Side-chain swaps in an antibody against a Staphylococcus auricularis protein

Our target is a DUF2922 domain-containing protein from Staphylococcus auricularis, possibly just one domain of it: MNQTLELIFTDHTNKQIKLSLPNIITVPSETVVRDNMKALLDLDILRPTSGIPSRIHSAQLISKTTQTIFTYQPAHA

The starting antibody Fv, with VH and VL each numbered sequentially, is: VH: QVQLVQSGAEVKKPGSSVKVSCKASGGTFGKHLISWVRQAPGQGLEWMGGIVPKIDLPNYAQKFQGRVTITADESTSTAYMELSSLRSEDTAVYYCARGENLQSPLDFWGQGTLVTVSS VL: DIQMTQSPSSLSASVGDRVTITCRASQSISSYLNWYQQKPGKAPKLLIYAASKLQSGVPSRFSGSGSGTDFTLTISSLQPEDFATYYCQQYDEFPLTFGQGTKVEIK

In silico complex, binder last:
């Protein structure tokens, strides 16, 4: 199952800035996520058009599940 | 001037692994996005994944997840891409490329490394 | 994943012609779009970033336009050295994705 890790930061006006890392197989620990989010801020390498992030806000793991209700079946030959 | 120099061409058998190196010079290394992009003969460009050497969260395209490992060694300013369980369709030129930050174009490219997978 | 679709897949044109290549994203990518030129046997070269900004050292006959989902690369007067394949690439979100390429052949 592939999951997306969303890292959410805020700027000085509390506007949210998101970095999405798709295709996560192994869920990183809270410590790893927090440490890397701090490193991203310290390295100053997030350059979204909406502003410059200054604080860690949250991190989320997002999964998508599809349940098929029906599928077209072609006629037999 | 930023330069990316890749390791030499390789010939591999199906089922084996290959590890390509990308040595950076002429700038900082640890804070930049290093991407790996491949191109099969006569085909387009395909992003495989990337790493910021100082960040412990490499990211991979779904097609390669499970077979690709991207790492970096700051002491030698070298990034690596290892692709395992090789198949004939993995025959391609593999490029490393650098962006200034996460929302930057890939403005510096290595010369490419031809990997040929044949039985 | 954001799919990038280029049109046309190939074209032939004469020196001096105005050439237009389009790129469509499967969702809005704002202006996070690059254009690359690749000549045979060489690594890609960045031409345009942020949809419309000309990379240093790139001739002014190259220009880019668009935002959202529809983008255009224009070569105002095609030169012999412009024989190449051109790729668009989005960098709004991971995974980074390229268009399939447009091969420009000089008549």
């Amino acid at each position: 199952m592939n999951q997306t890790l969303e890292l959410i930061f805020t700027d000085h006006t509390n506007k949210q800035i998101k970095l999405s890392l798709p295709n996560i197989i192994t869920v990183p620990s809270e410590t790893v996520v927090r440490d890397n989010m701090k490193a991203l801020l310290d390295l100053d390498i997030l350059r979204p058009t909406s502003g410059i992030p200054s604080r860690i806000h949250s991190a989320q793991l997002i999964s998508k599940t599809t349940q098929t209700i029906f599928t077209y079946q072609p006629a037999h030959a | 001037q930023v330069q990316l120099v890749q390791s030499g061409a390789e010939v591999k058998k199906p089922g084996s692994s290959v590890k390509v190196s990308c040595k950076a010079s002429g700038g900082t290394f640890g804070k930049h996005l290093i991407s790996w992009v491949r191109q099969a003969p006569g085909q387009g460009l395909e992003w495989m994944g990337g790493i910021v050497p100082k960040i412990d969260l490499p990211n991979y395209a779904q097609k390669f997840q499970g077979r690709v490992t991207i790492t970096a060694d700051e002491s030698t300013s070298t990034a690596y891409m290892e692709l395992s369980s090789l198949r004939s369709e993995d025959t391609a030129v593999y490029y490393c490329a650098r962006g200034e930050n996460l929302q930057s174009p890939l403005d510096f490219w290595g010369q490419g490394t031809l990997v040929t997978v044949s039985s | 994943d954001i799919q990038m679709t280029q049109s046309p897949s190939s074209l032939s044109a004469s020196v001096g012609d105005r050439v237009t290549i389009t790129c469509r994203a499967s969702q809005s990518i704002s202006s996070y779009l690059n254009w690359y030129q690749q000549k045979p046997g060489k690594a890609p070269k960045l031409l345009i970033y942020a949809a419309s900004k000309l990379q240093s050292g790139v001739p002014s006959r190259f220009s880019g336009s668009g935002s959202g989902t529809d983008f255009t690369l224009t070569i105002s007067s095609l030169q012999p050295e412009d024989f190449a394949t051109y790729y668009c690439q989005q960098y709004d979100e991971f995974p980074l994705t390229f268009g399939q390429g447009t091969k420009v052949e000089i008549k």

All structures and binding effects here are computed rather than measured, and they could be wrong.

We begin in CDR-H3. Introducing valine in place of VH Leu102 decreases the predicted affinity for the target. Leucine rests against the target's Leu19 and makes a backbone-to-backbone hydrogen bond with its Ile45. Valine keeps both and adds side-chain contact with Ile45. But next door, VH Gln103 loses its hydrogen bond to the target's Arg47 backbone and its packing against Arg47 and Pro48. That may be the cost, and the starting design remains our parent, the best design so far.

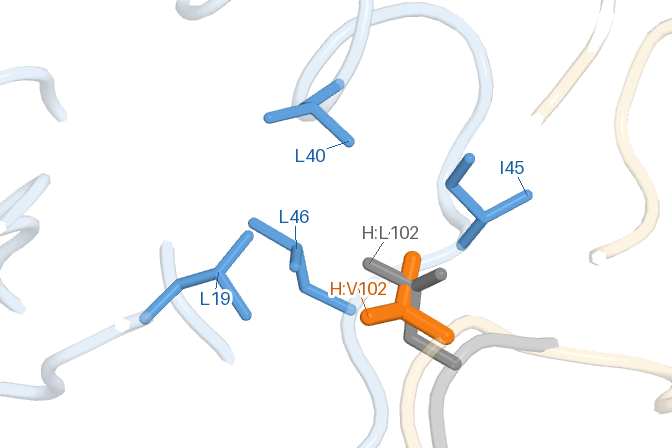
Valine in place of VH Leu102 near the target's Leu19, Leu40, Ile45 and Leu46, with the old side chain gray, the new one orange and the target blue. Here and below, any dashes link polar atoms that lie close in one sampled model; the text goes by what most predictions agree on, which may be fewer bonds.

For predicted binding, proline in place of VH Lys31, in CDR-H1, is very harmful. The lysine lies against the target's Leu43, whereas the proline variant cannot be placed on the target with confidence. Proline restricts the backbone and lacks lysine's reach, and either could matter. We keep the lysine.

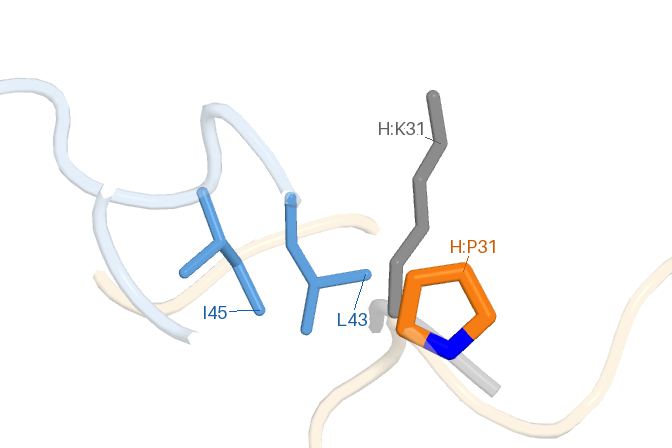
Proline in place of VH Lys31, with the target's Leu43 and Ile45.

Here is the binder carrying methionine in place of VL Tyr32, in CDR-L1, which is predicted to outperform the parent. Tyrosine packs against the target's Thr49 and hydrogen-bonds to its backbone. Methionine keeps only the packing, so the contacts alone do not explain the gain. Perhaps a flexible chain sits more easily beside this target loop than a rigid ring. This variant becomes the parent.

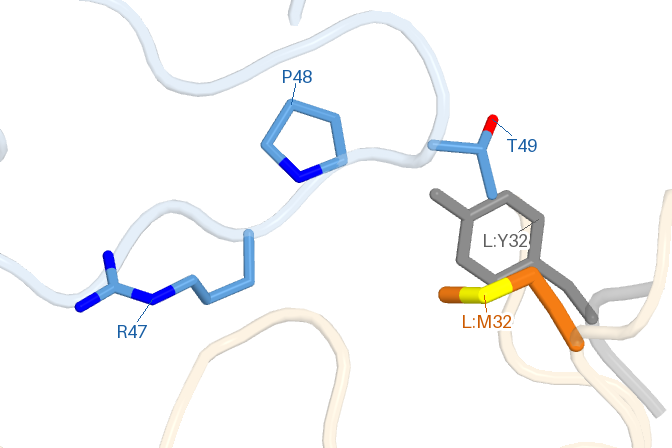
Methionine in place of VL Tyr32, with the target's Arg47, Pro48 and Thr49.

Now take valine in place of VH Leu102 again, versus this new parent: the variant is predicted to bind tighter. Here leucine packs against the target's Leu46. Valine holds that contact and the backbone bond to Ile45, and adds packing on Ile45, while VL Ser30 comes into contact with the target's Thr49. This time VH Gln103 loses nothing. The two backgrounds differ only at VL 32, so the value of this compact, branched side chain appears to depend on its surroundings. We carry the valine forward.

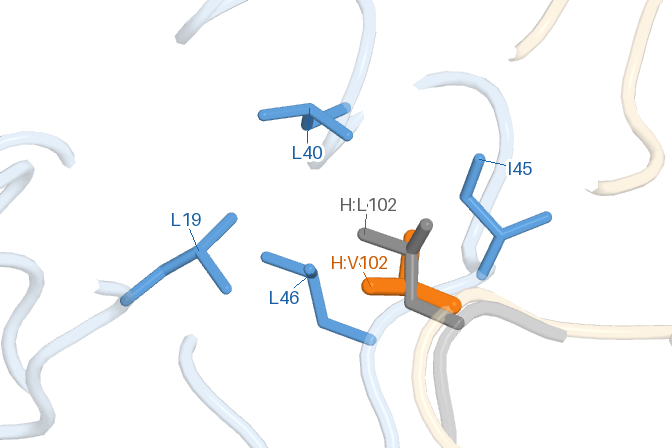
Valine in place of VH Leu102 in the VL Met32 background, with the target's Leu19, Leu40, Ile45 and Leu46.

Carrying phenylalanine in place of VH Asn101, in CDR-H3, the binder is expected to bind worse than the parent. Both side chains lie against the target's Ile45 and Arg47, and with the swap VH Val102 also reaches the target's Leu19. However, VH Val52 loses Ile45, and VH Gln103 loses its hydrogen bond and packing with Arg47. The large ring probably displaces its neighbors, so asparagine stays.

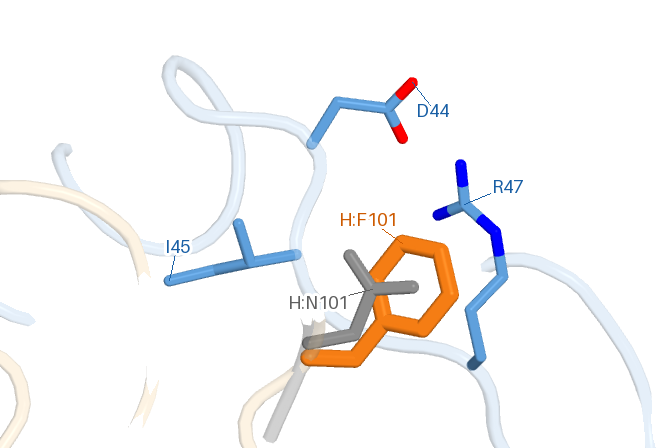
Phenylalanine in place of VH Asn101, with the target's Asp44, Ile45 and Arg47.

The next round combines phenylalanine in place of VH Lys31, glutamine in place of VL Asp92 and leucine in place of VL Phe94. Together they severely compromise predicted affinity. In the parent, Lys31 lies against the target's Leu43 and Ile45. Over in CDR-L3, Asp92 grazes the target's Thr49, and Phe94 covers its Leu19, Leu21 and Pro22, a nonpolar patch well suited to a broad ring. The variant has no reliable bound structure, and we cannot blame any single swap. None is kept.

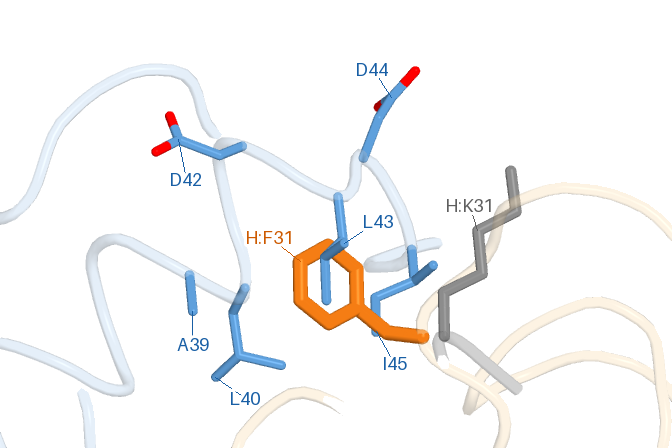
Phenylalanine in place of VH Lys31, with the variant laid onto the parent's pose near the target's Leu43, Asp44 and Ile45.

Introducing valine in place of VH Asn59, in CDR-H2, leaves the predicted affinity about unchanged. Asparagine hydrogen-bonds to the backbone of the target's Pro22, while valine packs against its Leu21. It looks like an even trade of a polar contact for a nonpolar one, and the parent stands.

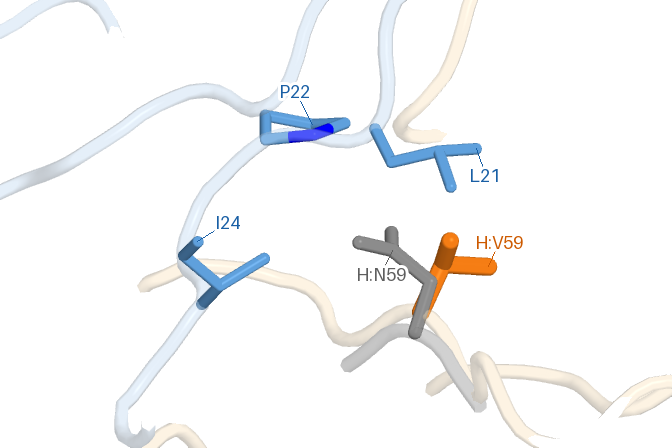
Valine in place of VH Asn59, with the target's Leu21, Pro22 and Ile24.

For binding to the target, alanine in place of VL Asp92 is predicted to be harmful. Aspartate only brushes the target's Thr49, and alanine makes no consistent contact at all. VH Gln103 also slips off the target's Pro48. The aspartate may help position the neighboring loops, which would make it more useful than its light touch suggests. We leave it in.

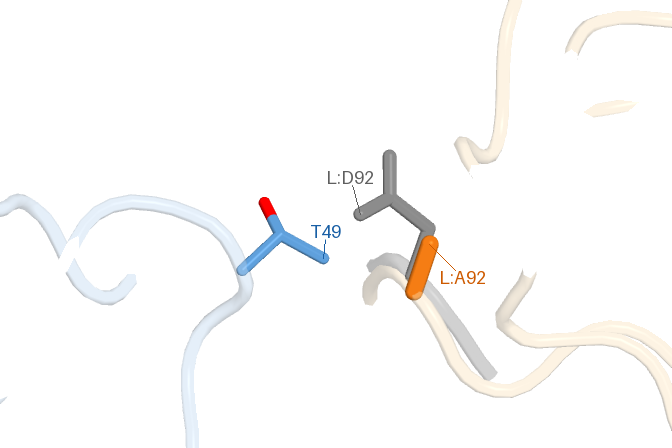
Alanine in place of VL Asp92, with the target's Thr49.

Here is a variant with arginine in place of VH Lys54, tyrosine in place of VH Leu57 and arginine in place of VL Asp92, and it is predicted to fall far short of the parent. In the parent's CDR-H2, Lys54 leans on the target's Leu43, and Leu57 fits among its Leu21, Pro28 and Asn36. VL Asp92 sits at the edge, by the target's Thr49. No trustworthy complex emerges for the variant. All three side chains grow and one reverses charge, so crowding or repulsion is plausible, but we cannot separate the effects. The parent stays.

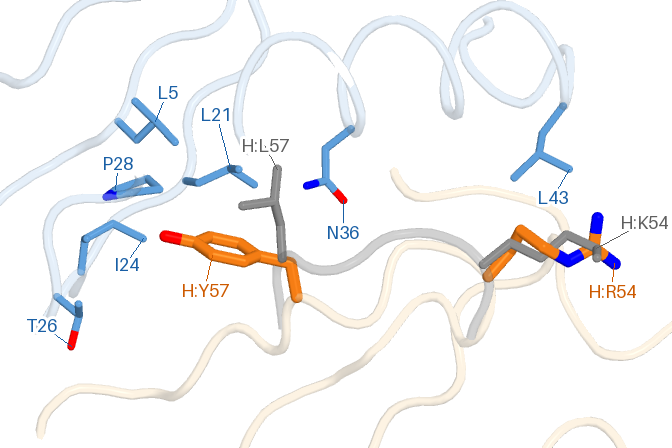
Tyrosine in place of VH Leu57 and arginine in place of VH Lys54, with target residues including Leu21, Pro28, Asn36 and Leu43.

So, histidine in place of VL Met32 versus the parent: the variant is modelled as binding far more weakly. Histidine touches the target's Thr49 just as methionine does, although VL Ser30 loses its contact there. That seems too little to explain such a drop. Still, as with tyrosine, a ring at this position fares worse than methionine, which we keep.

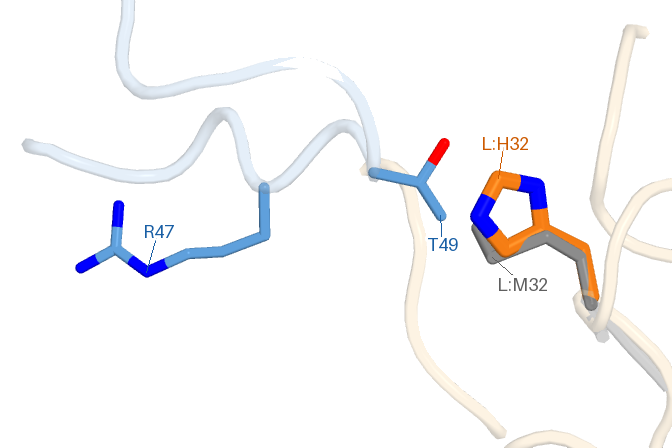
Histidine in place of VL Met32, with the target's Arg47 and Thr49.

Carrying alanine in place of VL Met32, the binder is expected to bind much like the parent. Alanine scarcely reaches the target's Thr49, but VL Asp92 now hydrogen-bonds to that residue, which may compensate. So methionine's packing seems dispensable, and avoiding a ring may matter more than filling the space. With no clear gain, methionine stays.

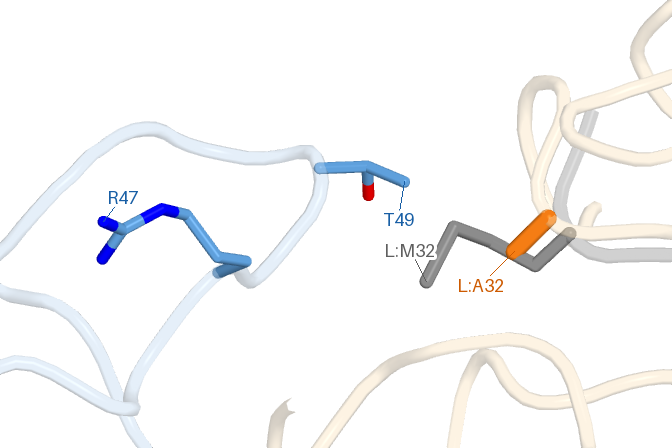
Alanine in place of VL Met32, with the target's Arg47 and Thr49.

Next come glutamate in place of VH Lys31, valine in place of VH Ile55 and glutamine in place of VH Leu57, which together sharply reduce predicted affinity. In the parent, Ile55 of CDR-H2 nestles against Asn36, Ala39, Leu40 and Leu43 on a target helix. Leu57 meets the target's Leu21, Pro28 and Asn36, and Lys31 its Leu43 and Ile45. The variant's position on the target is uncertain. It shortens one nonpolar side chain, makes another polar and puts a negative charge near the target's Asp44. Any of these could hurt, and we keep none.

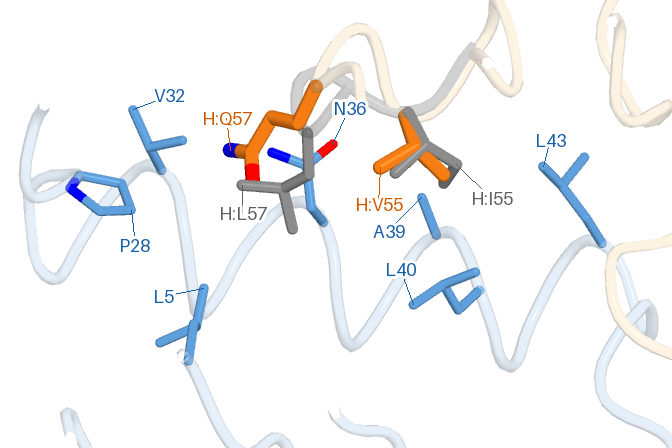
Glutamine in place of VH Leu57 and valine in place of VH Ile55, with the variant laid onto the parent's pose near the target's Pro28, Asn36, Ala39, Leu40 and Leu43.

Introducing leucine in place of VH Ile55, on its own, greatly decreases the predicted affinity. Leucine still touches the target's Ala39 and Leu40 but lets go of Asn36 and Leu43, and VL Ser30 comes away from the target's Thr49. These side chains have the same atoms and differ in where they branch, so the helix seems to select for shape as well as hydrophobicity. Isoleucine stays.

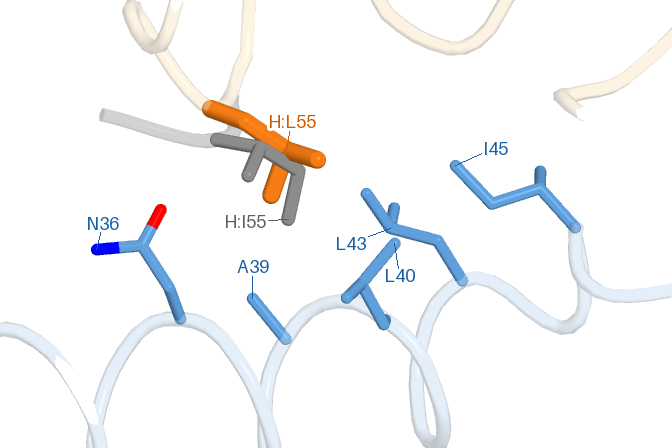
Leucine in place of VH Ile55, with the target's Asn36, Ala39, Leu40 and Leu43.

For predicted binding, the combination of leucine in place of VH Asn101, tyrosine in place of VL Met32 and leucine in place of VL Pro95 is very damaging. Leu101 keeps the contacts with the target's Ile45 and Arg47, and Tyr32 restores the hydrogen bond to its Thr49 backbone. Leu95, in CDR-L3, presses on the target's Pro22, which the proline only skimmed. Yet VH Asn59 and VL Phe94 both lose Pro22, and VL Ser30 loses Thr49. Removing the proline may reshape its loop, though no swap is isolated here. We stay with the parent.

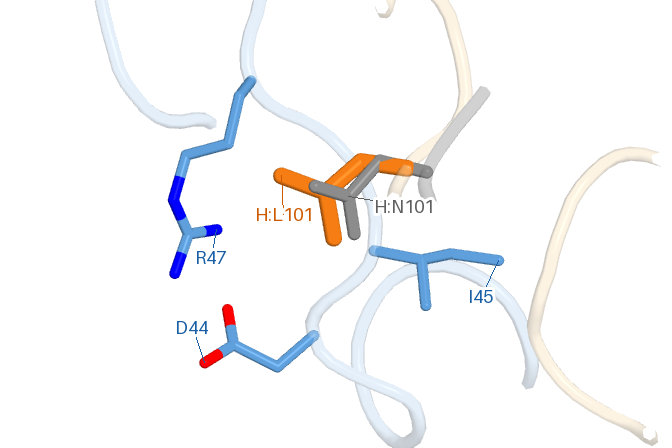
Leucine in place of VH Asn101, with the target's Asp44, Ile45 and Arg47.

Here is the binder with arginine in place of VH Lys31, threonine in place of VH Asp56 and valine in place of VH Asn59, which is predicted to bind better than the parent. Arg31 gives up packing on the target's Leu43, keeps Ile45 and hydrogen-bonds to the Asp44 backbone, despite approaching the like-charged Arg47. Thr56, in CDR-H2, retains the bond from its own backbone to the target's Asn36 and adds a side-chain hydrogen bond. Val59 again trades the bond to the target's Pro22 for packing on Leu21, and framework residue VH Gln65 gains packing on the target's Asn23. Valine alone made little difference, which hints at the new hydrogen bonds, but the credit belongs to the set. All three enter the parent.

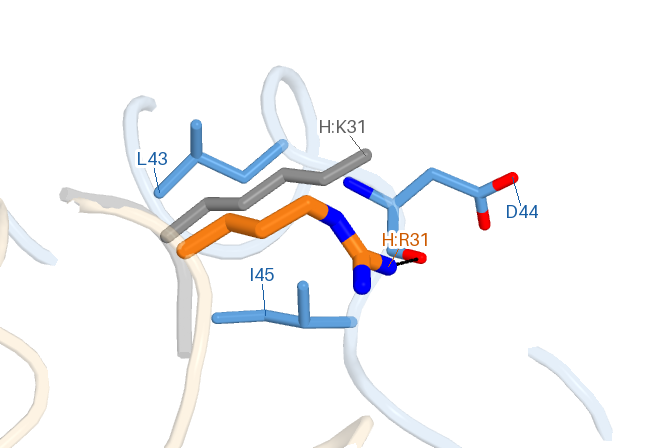
Arginine in place of VH Lys31, with the target's Leu43, Asp44 and Ile45.

So, serine in place of VH Val102 versus that parent: the variant is predicted to bind far more weakly. Valine packs against the target's Ile45 and Leu46 and pairs with the Ile45 backbone, while serine hardly touches either residue. VH Asn101 loses the target's Arg47 and VH Gln103 loses Pro48, although VH Arg31 gains a hydrogen bond to the target's Leu43 backbone. A small polar side chain probably cannot anchor CDR-H3 on this nonpolar patch, so valine stays.

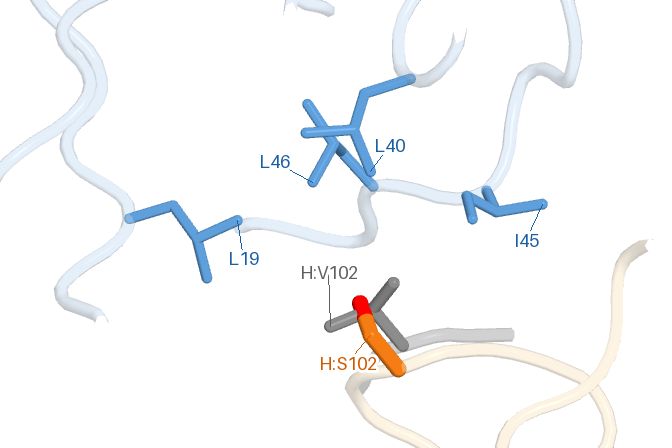
Serine in place of VH Val102, with the target's Leu19, Leu40, Ile45 and Leu46.

The best design overall therefore carries VH Arg31, Thr56, Val59 and Val102, together with VL Met32. Its interface is modelled with confidence, and it is predicted to bind far better than the starting design: VH: QVQLVQSGAEVKKPGSSVKVSCKASGGTFGRHLISWVRQAPGQGLEWMGGIVPKITLPVYAQKFQGRVTITADESTSTAYMELSSLRSEDTAVYYCARGENVQSPLDFWGQGTLVTVSS VL: DIQMTQSPSSLSASVGDRVTITCRASQSISSMLNWYQQKPGKAPKLLIYAASKLQSGVPSRFSGSGSGTDFTLTISSLQPEDFATYYCQQYDEFPLTFGQGTKVEIK

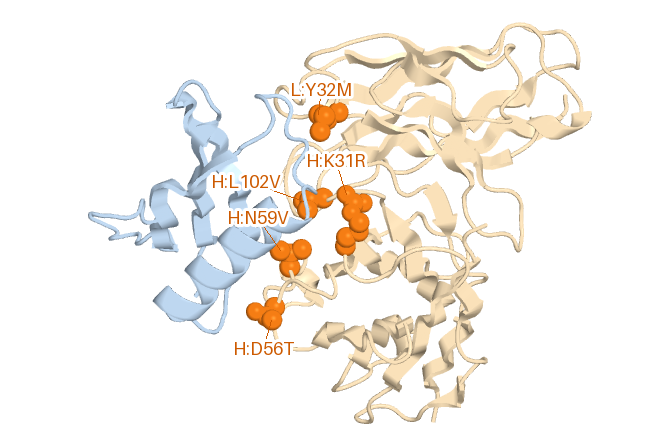
The whole final complex, with the target pale blue, the binder pale orange and the side chains that differ from the start as orange spheres.

What does this target want from a binder? The predictions favor well-fitted nonpolar side chains at the center: isoleucine at VH 55 against the target helix from Asn36 to Leu43, and valine at VH 102 against the target's Ile45 and Leu46, at least with methionine at VL 32. VH Leu57 and VL Phe94 cover the surface around the target's Leu21, though both were only ever changed alongside other residues.

Around that center, the predictions favor polar partners for the target's loops: VH Asn101 and Gln103 along Ile45 to Pro48, VH Tyr60 and Gln65 at Asn23, and VL Asp92 near Thr49. Arginine at VH 31, threonine at VH 56 and valine at VH 59 are favored as a group, and VL 32 accepts methionine or alanine. They argue against a ring at VL 32, proline at VH 31, leucine at VH 55, phenylalanine at VH 101, serine at VH 102 and alanine at VL 92, and they call for caution with any swap that keeps its own contacts while loosening those of its neighbors.